User: My target is a PaaI family thioesterase from Actinomycetes, and my binder is a nanobody. What is the site like?

Target: MAVEPSGYAGPLDRTLGLVVTEASDREVVAEIEVTAKLMQAYGIVHGGVYCAINETVCSMGAALTVGLEHQVVGVSNHTRFIRAVREGRLTARARPVDRVGDHVTWQATITDDRGRVAAEGTVNLLRLTPQGAPEPATGRAAGSSAAG

Starting nanobody: EVQLVESGGGLVQPGGSLRLSCAASGRVSDIFIMAWYRQAPGKGRELVAGIIFKSYTHYADSVKGRFTISRDNAKNTLYLQMNSLRPEDTAVYYCAAVTDFGPGFLITEPGNFDYWGQGTLVTVSS

Backbone model:
Amino acid sequence: MAVEPSGYAGPLDRTLGLVVTEASDREVVAEIEVTAKLMQAYGIVHGGVYCAINETVCSMGAALTVGLEHQVVGVSNHTRFIRAVREGRLTARARPVDRVGDHVTWQATITDDRGRVAAEGTVNLLRLTPQGAPEPATGRAAGSSAAG
Amino acid sequence: EVQLVESGGGLVQPGGSLRLSCAASGRVSDIFIMAWYRQAPGKGRELVAGIIFKSYTHYADSVKGRFTISRDNAKNTLYLQMNSLRPEDTAVYYCAAVTDFGPGFLITEPGNFDYWGQGTLVTVSS
Repeated sequence: MAVEPSGYAGPLDRTLGLVVTEASDREVVAEIEVTAKLMQAYGIVHGGVYCAINETVCSMGAALTVGLEHQVVGVSNHTRFIRAVREGRLTARARPVDRVGDHVTWQATITDDRGRVAAEGTVNLLRLTPQGAPEPATGRAAGSSAAG
Repeated sequence: EVQLVESGGGLVQPGGSLRLSCAASGRVSDIFIMAWYRQAPGKGRELVAGIIFKSYTHYADSVKGRFTISRDNAKNTLYLQMNSLRPEDTAVYYCAAVTDFGPGFLITEPGNFDYWGQGTLVTVSS
């Protein structure tokens, strides 16, 4: 098998089937097949799946932005649900928005296999200090921290 | 699982070069980050260099400009080209890998890596 680097960013991403295909401090791209396990009760992709996707791709980008000798943690995830999806493949593309000291903001857009936007979101992340306490957020992140 | 086997260590003079290899086998398509660590006698393991995904690299300050990490994805082999070697580079060099990467991952923390090779000794002396 020709082995392209691919990877799950973590156990949840492996469970969902979310596969990262590009990763850098300028862009993170991931893909996921729409399968039955992603569905909410009415048979469309659960809104929480989009939140999880955006969290992963933005957190990975932020980690590469600050350097892997530092930890990052998510502070807020504001994800908008735009279009119902029942089948096919979703593609997420995340890009940096802003960085102020330890506060890093990334934005992601999730599209269906016809290129239509299914969801989009903004994730604010913090680089942890050596004692594990994040610096307080300074308020330049897009949208509120609550995601619903 | 993943198995890692290092090779290429040896005795070199200061200013010399060596190239280390780490062959990965098993579920290698799951490997997201690979790194080289080293452990000098009586010291803990310390990061030398890491490579994330396809080509994103990270180096310890002590080796920047002298060492180059690379990965041949077709052969599932990680390399470390070590140039301008110094006596303080003497150590057992370990290949390490991890298949899960989360926002709390620290490339400088050996406990964040799940797979380790057995090590290859590099001795730099006159």

Reply: The site spans the target's N-terminal loop, a strand from V20 to S24, helical residues including R14, E55 and M60, and a loop from L68 to Q71 that leads into another strand. All structures and changes in binding here are a model's predictions, not measurements. Numbering is sequential along each chain and follows no antibody scheme.

User: What do the nanobody mutations P103→I and L106→F do in CDR3?

Reply: The starting nanobody cannot be placed reliably on the target, so the old contacts are unknown. This design is predicted to bind worse. Its placement is also uncertain, leaving no structural explanation, and the start remains the current lead.

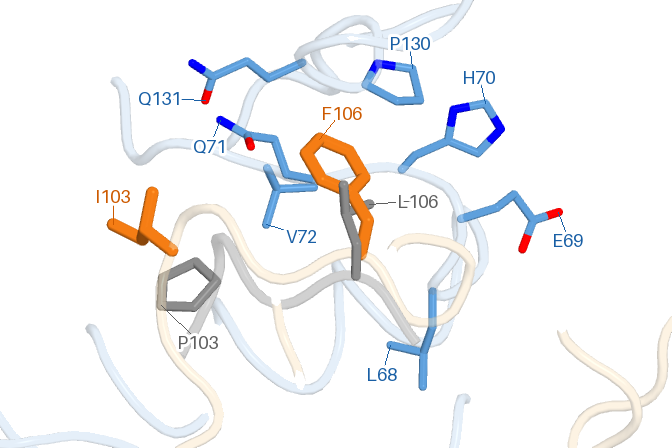
P103→I and L106→F near target L68 to V72, with old side chains in gray, new ones in orange and target residues in blue. Each close-up shows one of several predicted models, with close polar atoms joined by dashes; some don't hold up in repeat predictions, and the text doesn't count them.

User: What about F53→Q in CDR2 with P103→F?

Reply: Neither old residue has known partners. The design comes out about level in the prediction. Removing one aromatic ring and adding another leaves the binding mode unresolved, and neither mutation is kept.

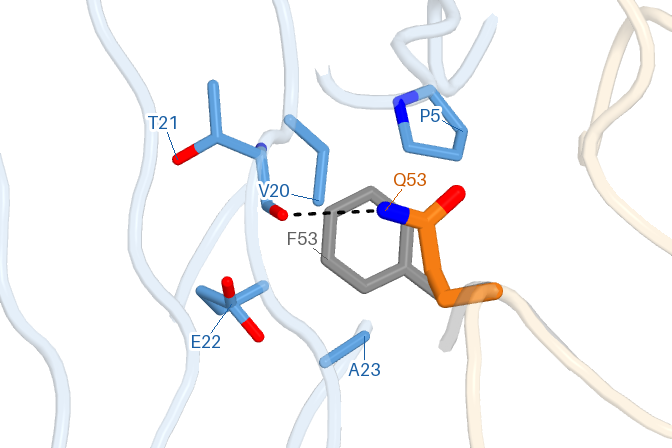
F53→Q near target P5 and V20 to A23, with the old binder laid onto the new pose.

User: And S29→D in CDR1 with I107→L in CDR3?

Reply: Again, the original contacts are undefined. The pair is expected to hurt. It adds a negative charge and reshapes a hydrophobic side chain, but without a dependable structure the cause is unclear.

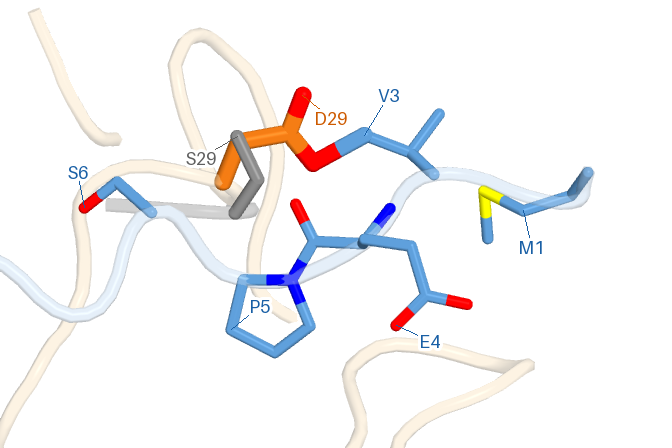
S29→D beside target M1 and V3 to S6.

User: How do H58→Y in CDR2 and G102→L in CDR3 fare?

Reply: What the histidine and glycine touch is unknown. Enlarging both is predicted to be harmless, though no help. No clear pose emerges, so the start is still the current lead.

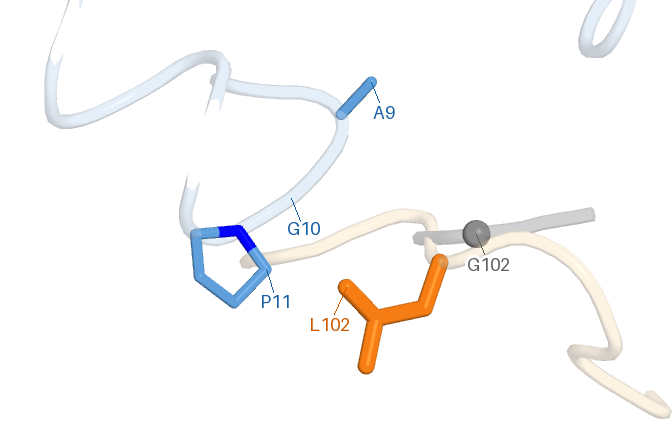
G102→L beside target A9, G10 and P11.

User: What happens with P103→Y and T108→N, both in CDR3?

Reply: The proline and threonine have no assignable contacts. This design is predicted to bind better and becomes the current lead. It has a defined pose, in which Y103 rests against target S59 and hydrogen-bonds to it, while N108 lies against target E69. Tyrosine offers a polar group that isoleucine and phenylalanine lack, which may matter, although the two mutations cannot be separated.

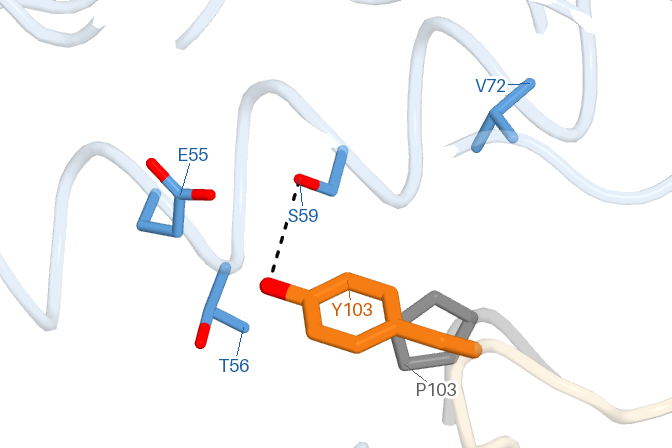
P103→Y among target E55, T56, S59 and V72.

User: From there, what about N108→Y and E109→Y?

Reply: N108 sits against target E69, and its neighbor E109 only grazes target S145. The design comes out far behind in the prediction and loses its defined pose. Two adjacent rings may be hard to accommodate, or the lost charge may matter. Both mutations are dropped.

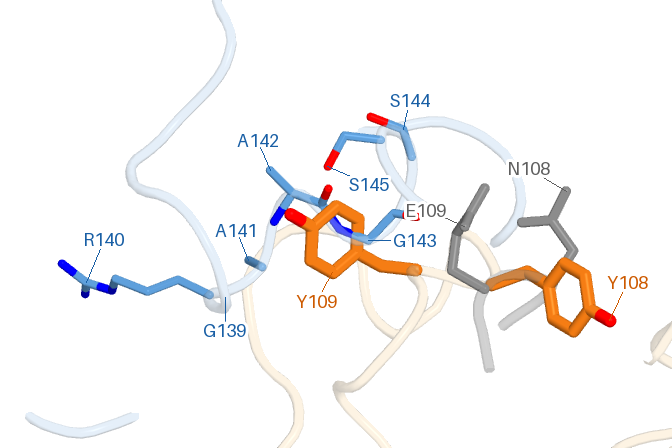
N108→Y and E109→Y near target G139 to S145, with the variant laid onto the earlier pose.

User: Suppose N108→Y comes with N112→Y instead?

Reply: N108 touches target E69, while N112, further along CDR3, has no consistent partner. Predicted binding is about unchanged, so the current lead stays. Y108 meets target L68 and E69, and Y112 finds no lasting contact. The pose shifts: binder H58 gains target L68, but binder K54 loses its salt bridge to target E4, among other exchanges that may cancel out.

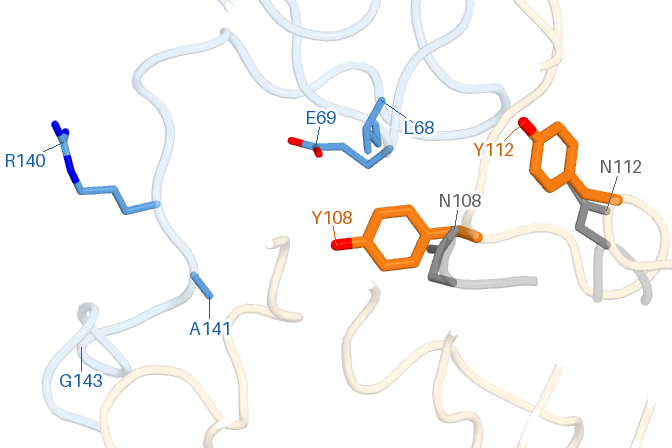
N108→Y and N112→Y with target L68, E69, R140, A141 and G143.

User: What about K54→Y in CDR2 with N108→H?

Reply: K54 forms salt bridges with target E4 and E22, and N108 contacts target E69. This design underperforms badly in silico and cannot be placed with confidence. Removing a positive charge between two glutamates is a plausible cause, though the histidine may contribute.

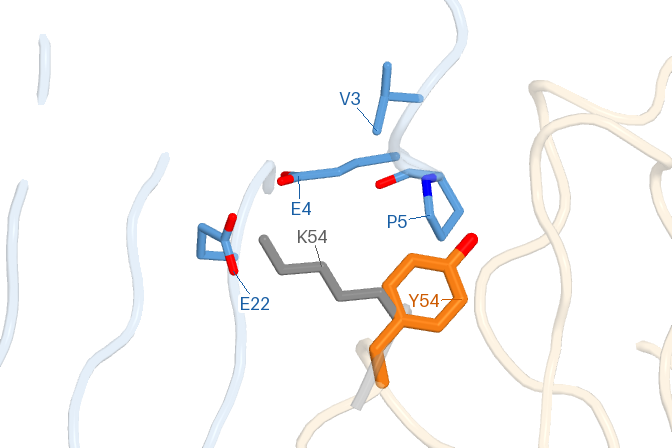
K54→Y near target V3, E4, P5 and E22, with the variant laid onto the earlier pose.

User: And F101→W with N112→Y, both in CDR3?

Reply: F101 shares a backbone hydrogen bond with target A9 and nestles among A9, M60, A63 and L68. Binder N112 has no stable contact. The pair is predicted to be very harmful, and no reliable pose remains. N112→Y is tolerated alongside N108→Y, but that different setting cannot establish that tryptophan is at fault here.

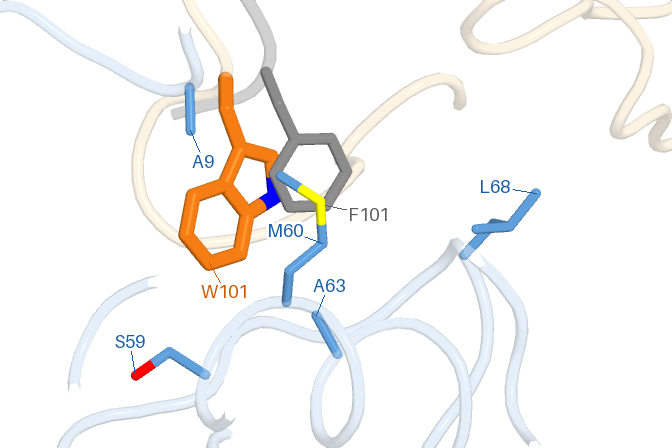
F101→W among target A9, S59, M60, A63 and L68.

User: What do F53→L and N108→K do?

Reply: F53 lies against target P5, V20, E22 and A23, and N108 against target E69. The prediction is roughly a tie, and the current lead is retained. L53 contacts target S6 and V20 to E22, while K108 adds a salt bridge to target E69. Leucine seems an adequate hydrophobic substitute, and the new charge pair may do little more than repay the cost of displacing water.

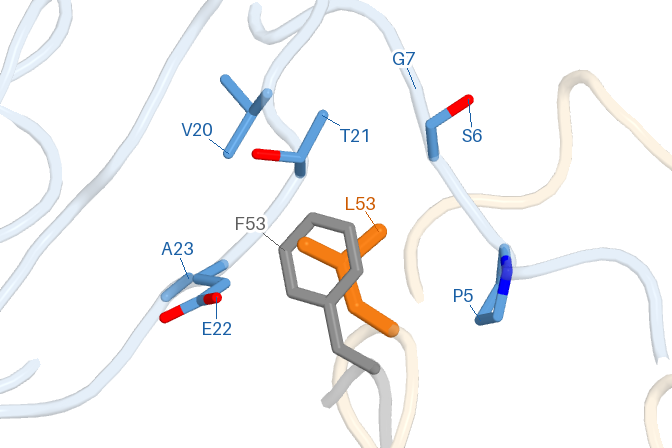
F53→L beside target P5 to G7 and V20 to A23.

User: How about F53→Y with L106→K?

Reply: F53 occupies that patch by target P5 and V20, and L106 runs along target E69, H70 and Q71. The design is predicted to bind much worse, with no trustworthy placement. Both mutations put polar groups on nonpolar packing side chains, so either could be costly to bury.

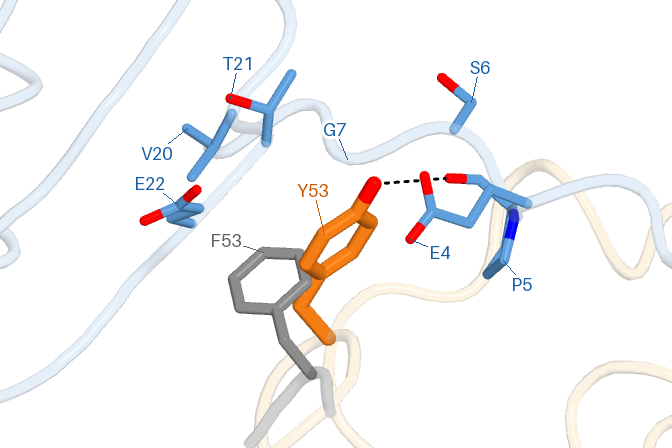
F53→Y beside target E4 to G7 and V20 to E22.

User: What happens with D100→Y and F101→W in CDR3?

Reply: D100 makes a salt bridge with target R14, while F101 contacts target A9, M60, A63 and L68. This design comes out far ahead in the prediction and is now the current lead.

Y100 stretches along target Y8, A9, G10 and P11 and hydrogen-bonds to R14. W101 keeps the backbone bond to target A9 and presses against S59, M60 and A63. Elsewhere, binder V28 gains target V3 and binder Y103 gains target V72 and L125, while binder K54 and G102 lose their bonds to target E4 and A9, respectively. Tyrosine probably adds packing while still engaging the arginine. Since F101→W also appears in a much poorer design, its value may depend on the accompanying mutation.

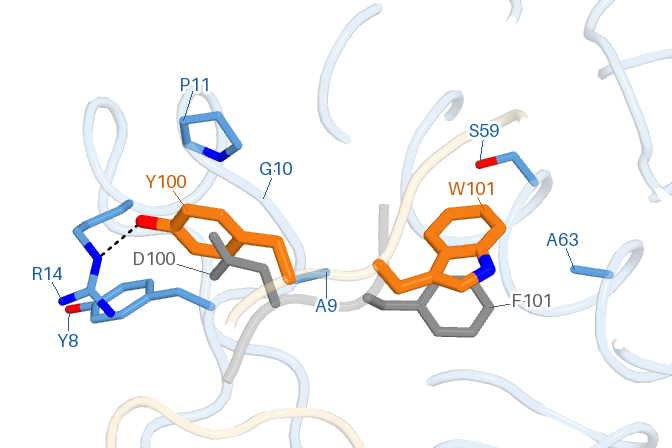
D100→Y and F101→W against target Y8 to P11, R14, S59 and A63.

User: On that background, what about V28→M in CDR1 with N108→Y?

Reply: V28 touches target V3, and N108 still meets target E69. These mutations are expected to hurt considerably, and the pose becomes uncertain. The longer methionine might fit poorly by the target's N-terminus, but Y108, tolerated in just one earlier pairing, could share the blame.

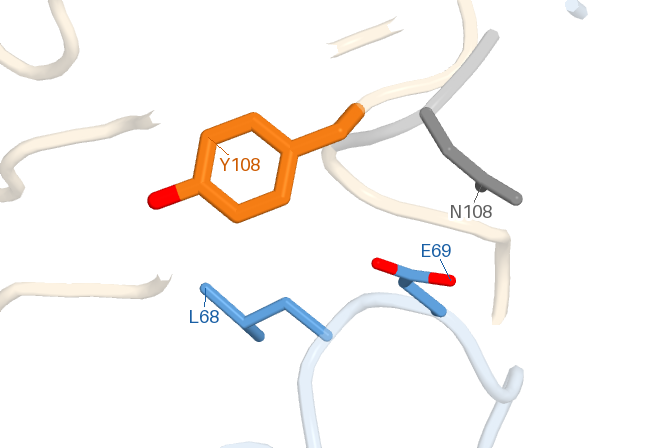
N108→Y near target L68 and E69, with the variant laid onto the earlier pose.

User: And I107→V with N108→S?

Reply: I107 holds target L68 through packing and a backbone hydrogen bond, next to N108 on target E69. The design falls far behind in the prediction. V107 retains both interactions, but S108 only brushes target L68 and E69, and binder Y103 loses target L125. Shorter side chains may loosen the fit, although these modest changes do not fully explain so large a drop.

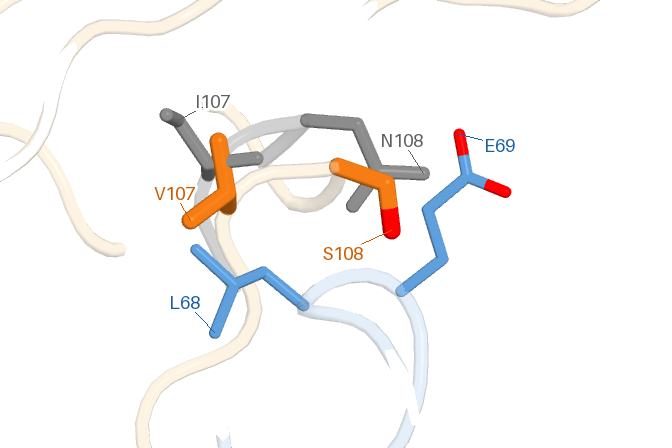
I107→V and N108→S beside target L68 and E69.

User: What about S29→N and D30→W in CDR1?

Reply: S29 hydrogen-bonds through its backbone to target S6, and D30 forms a salt bridge with target R14. Predicted binding is far worse, so neither mutation is kept. The pose shifts, N29 merely skims target V3 to S6, and W30 lies against target E4, Y8 and R14. The ring's packing apparently cannot make up for the lost polar bonds and for other lost contacts, such as binder F53 with target P5.

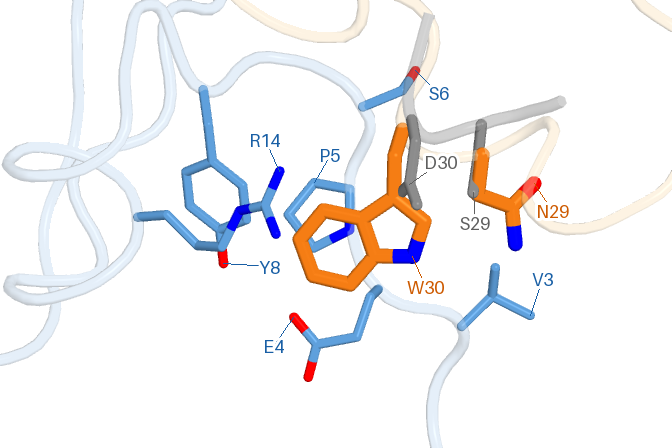
S29→N and D30→W near target V3 to S6, Y8 and R14.

User: How do S29→T and Y103→Q fare?

Reply: S29 has those backbone bonds to target S6. In the current lead, Y103 hydrogen-bonds to target E55 and contacts S59, V72, V73, G74 and L125. The new design outperforms it in silico, and both mutations are carried forward.

T29 preserves the bonds to target S6. Q103 still bonds to target E55, touches S59 and V73, and adds a hydrogen bond to the G74 backbone. Binder G104 gains a backbone bond with target V72, and binder N108 a hydrogen bond to target E69. A slimmer amide may let CDR3 settle against the strand, though threonine could also contribute.

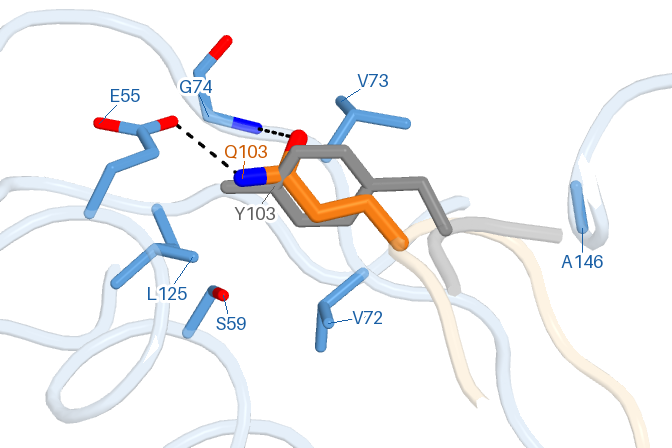
Y103→Q among target E55, S59, V72 to G74 and L125.

User: What do Y100→T and I107→K do?

Reply: Y100 covers target Y8 to P11 and bonds to R14, while I107 grips target L68. The pair is predicted to be very harmful, leaving no dependable pose, and is dropped. Threonine probably cannot cover the ring's surface, and lysine brings charge to a hydrophobic contact. Either could be responsible.

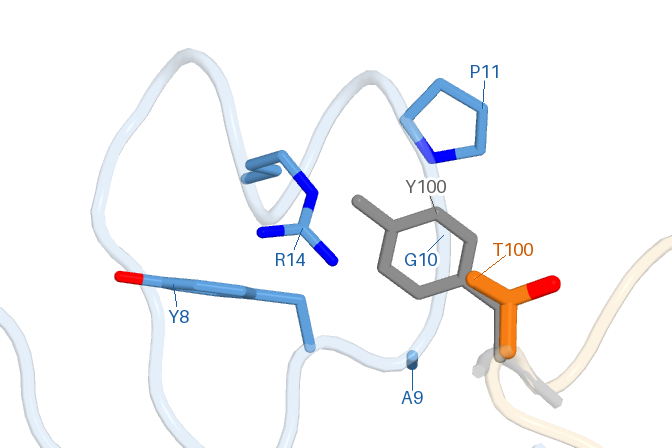
Y100→T beside target Y8 to P11 and R14.

User: Which design is best overall, and what does this target want from a binder?

Reply: The best carries S29→T, D100→Y, F101→W, P103→Q and T108→N. It is predicted to bind far better than the start, with a confidently modelled interface.

Its sequence: EVQLVESGGGLVQPGGSLRLSCAASGRVTDIFIMAWYRQAPGKGRELVAGIIFKSYTHYADSVKGRFTISRDNAKNTLYLQMNSLRPEDTAVYYCAAVTYWGQGFLINEPGNFDYWGQGTLVTVSS

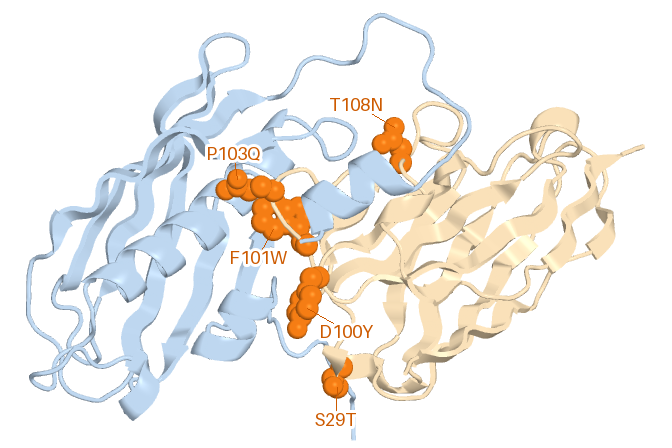
The whole complex, with the target in pale blue, the binder in pale orange and side chains that differ from the start as orange spheres.

The predictions favor an aromatic center in CDR3, with Y100 along target Y8 to P11 and W101 against the helix around target M60. At binder 103 they favor a hydrogen-bonding side chain that reaches target E55 and the nearby strand. Hydrophobic L106 and I107 follow the target's L68 to Q71 loop, with the amide of binder N108 at target E69.

Outside CDR3, they favor serine or threonine at binder 29, bonded through the backbone to target S6, and a nonpolar residue at binder 53 by target V20. Charges are complementary, with binder D30 facing target R14 and binder K54 facing target E4.

Designs tend to fare poorly in the predictions when they put lysine at binder 106 or 107, replace the charges at 30 or 54 with aromatic rings, or shorten 107 and 108 together. Because the mutations come in pairs, each preference at a single position remains an inference.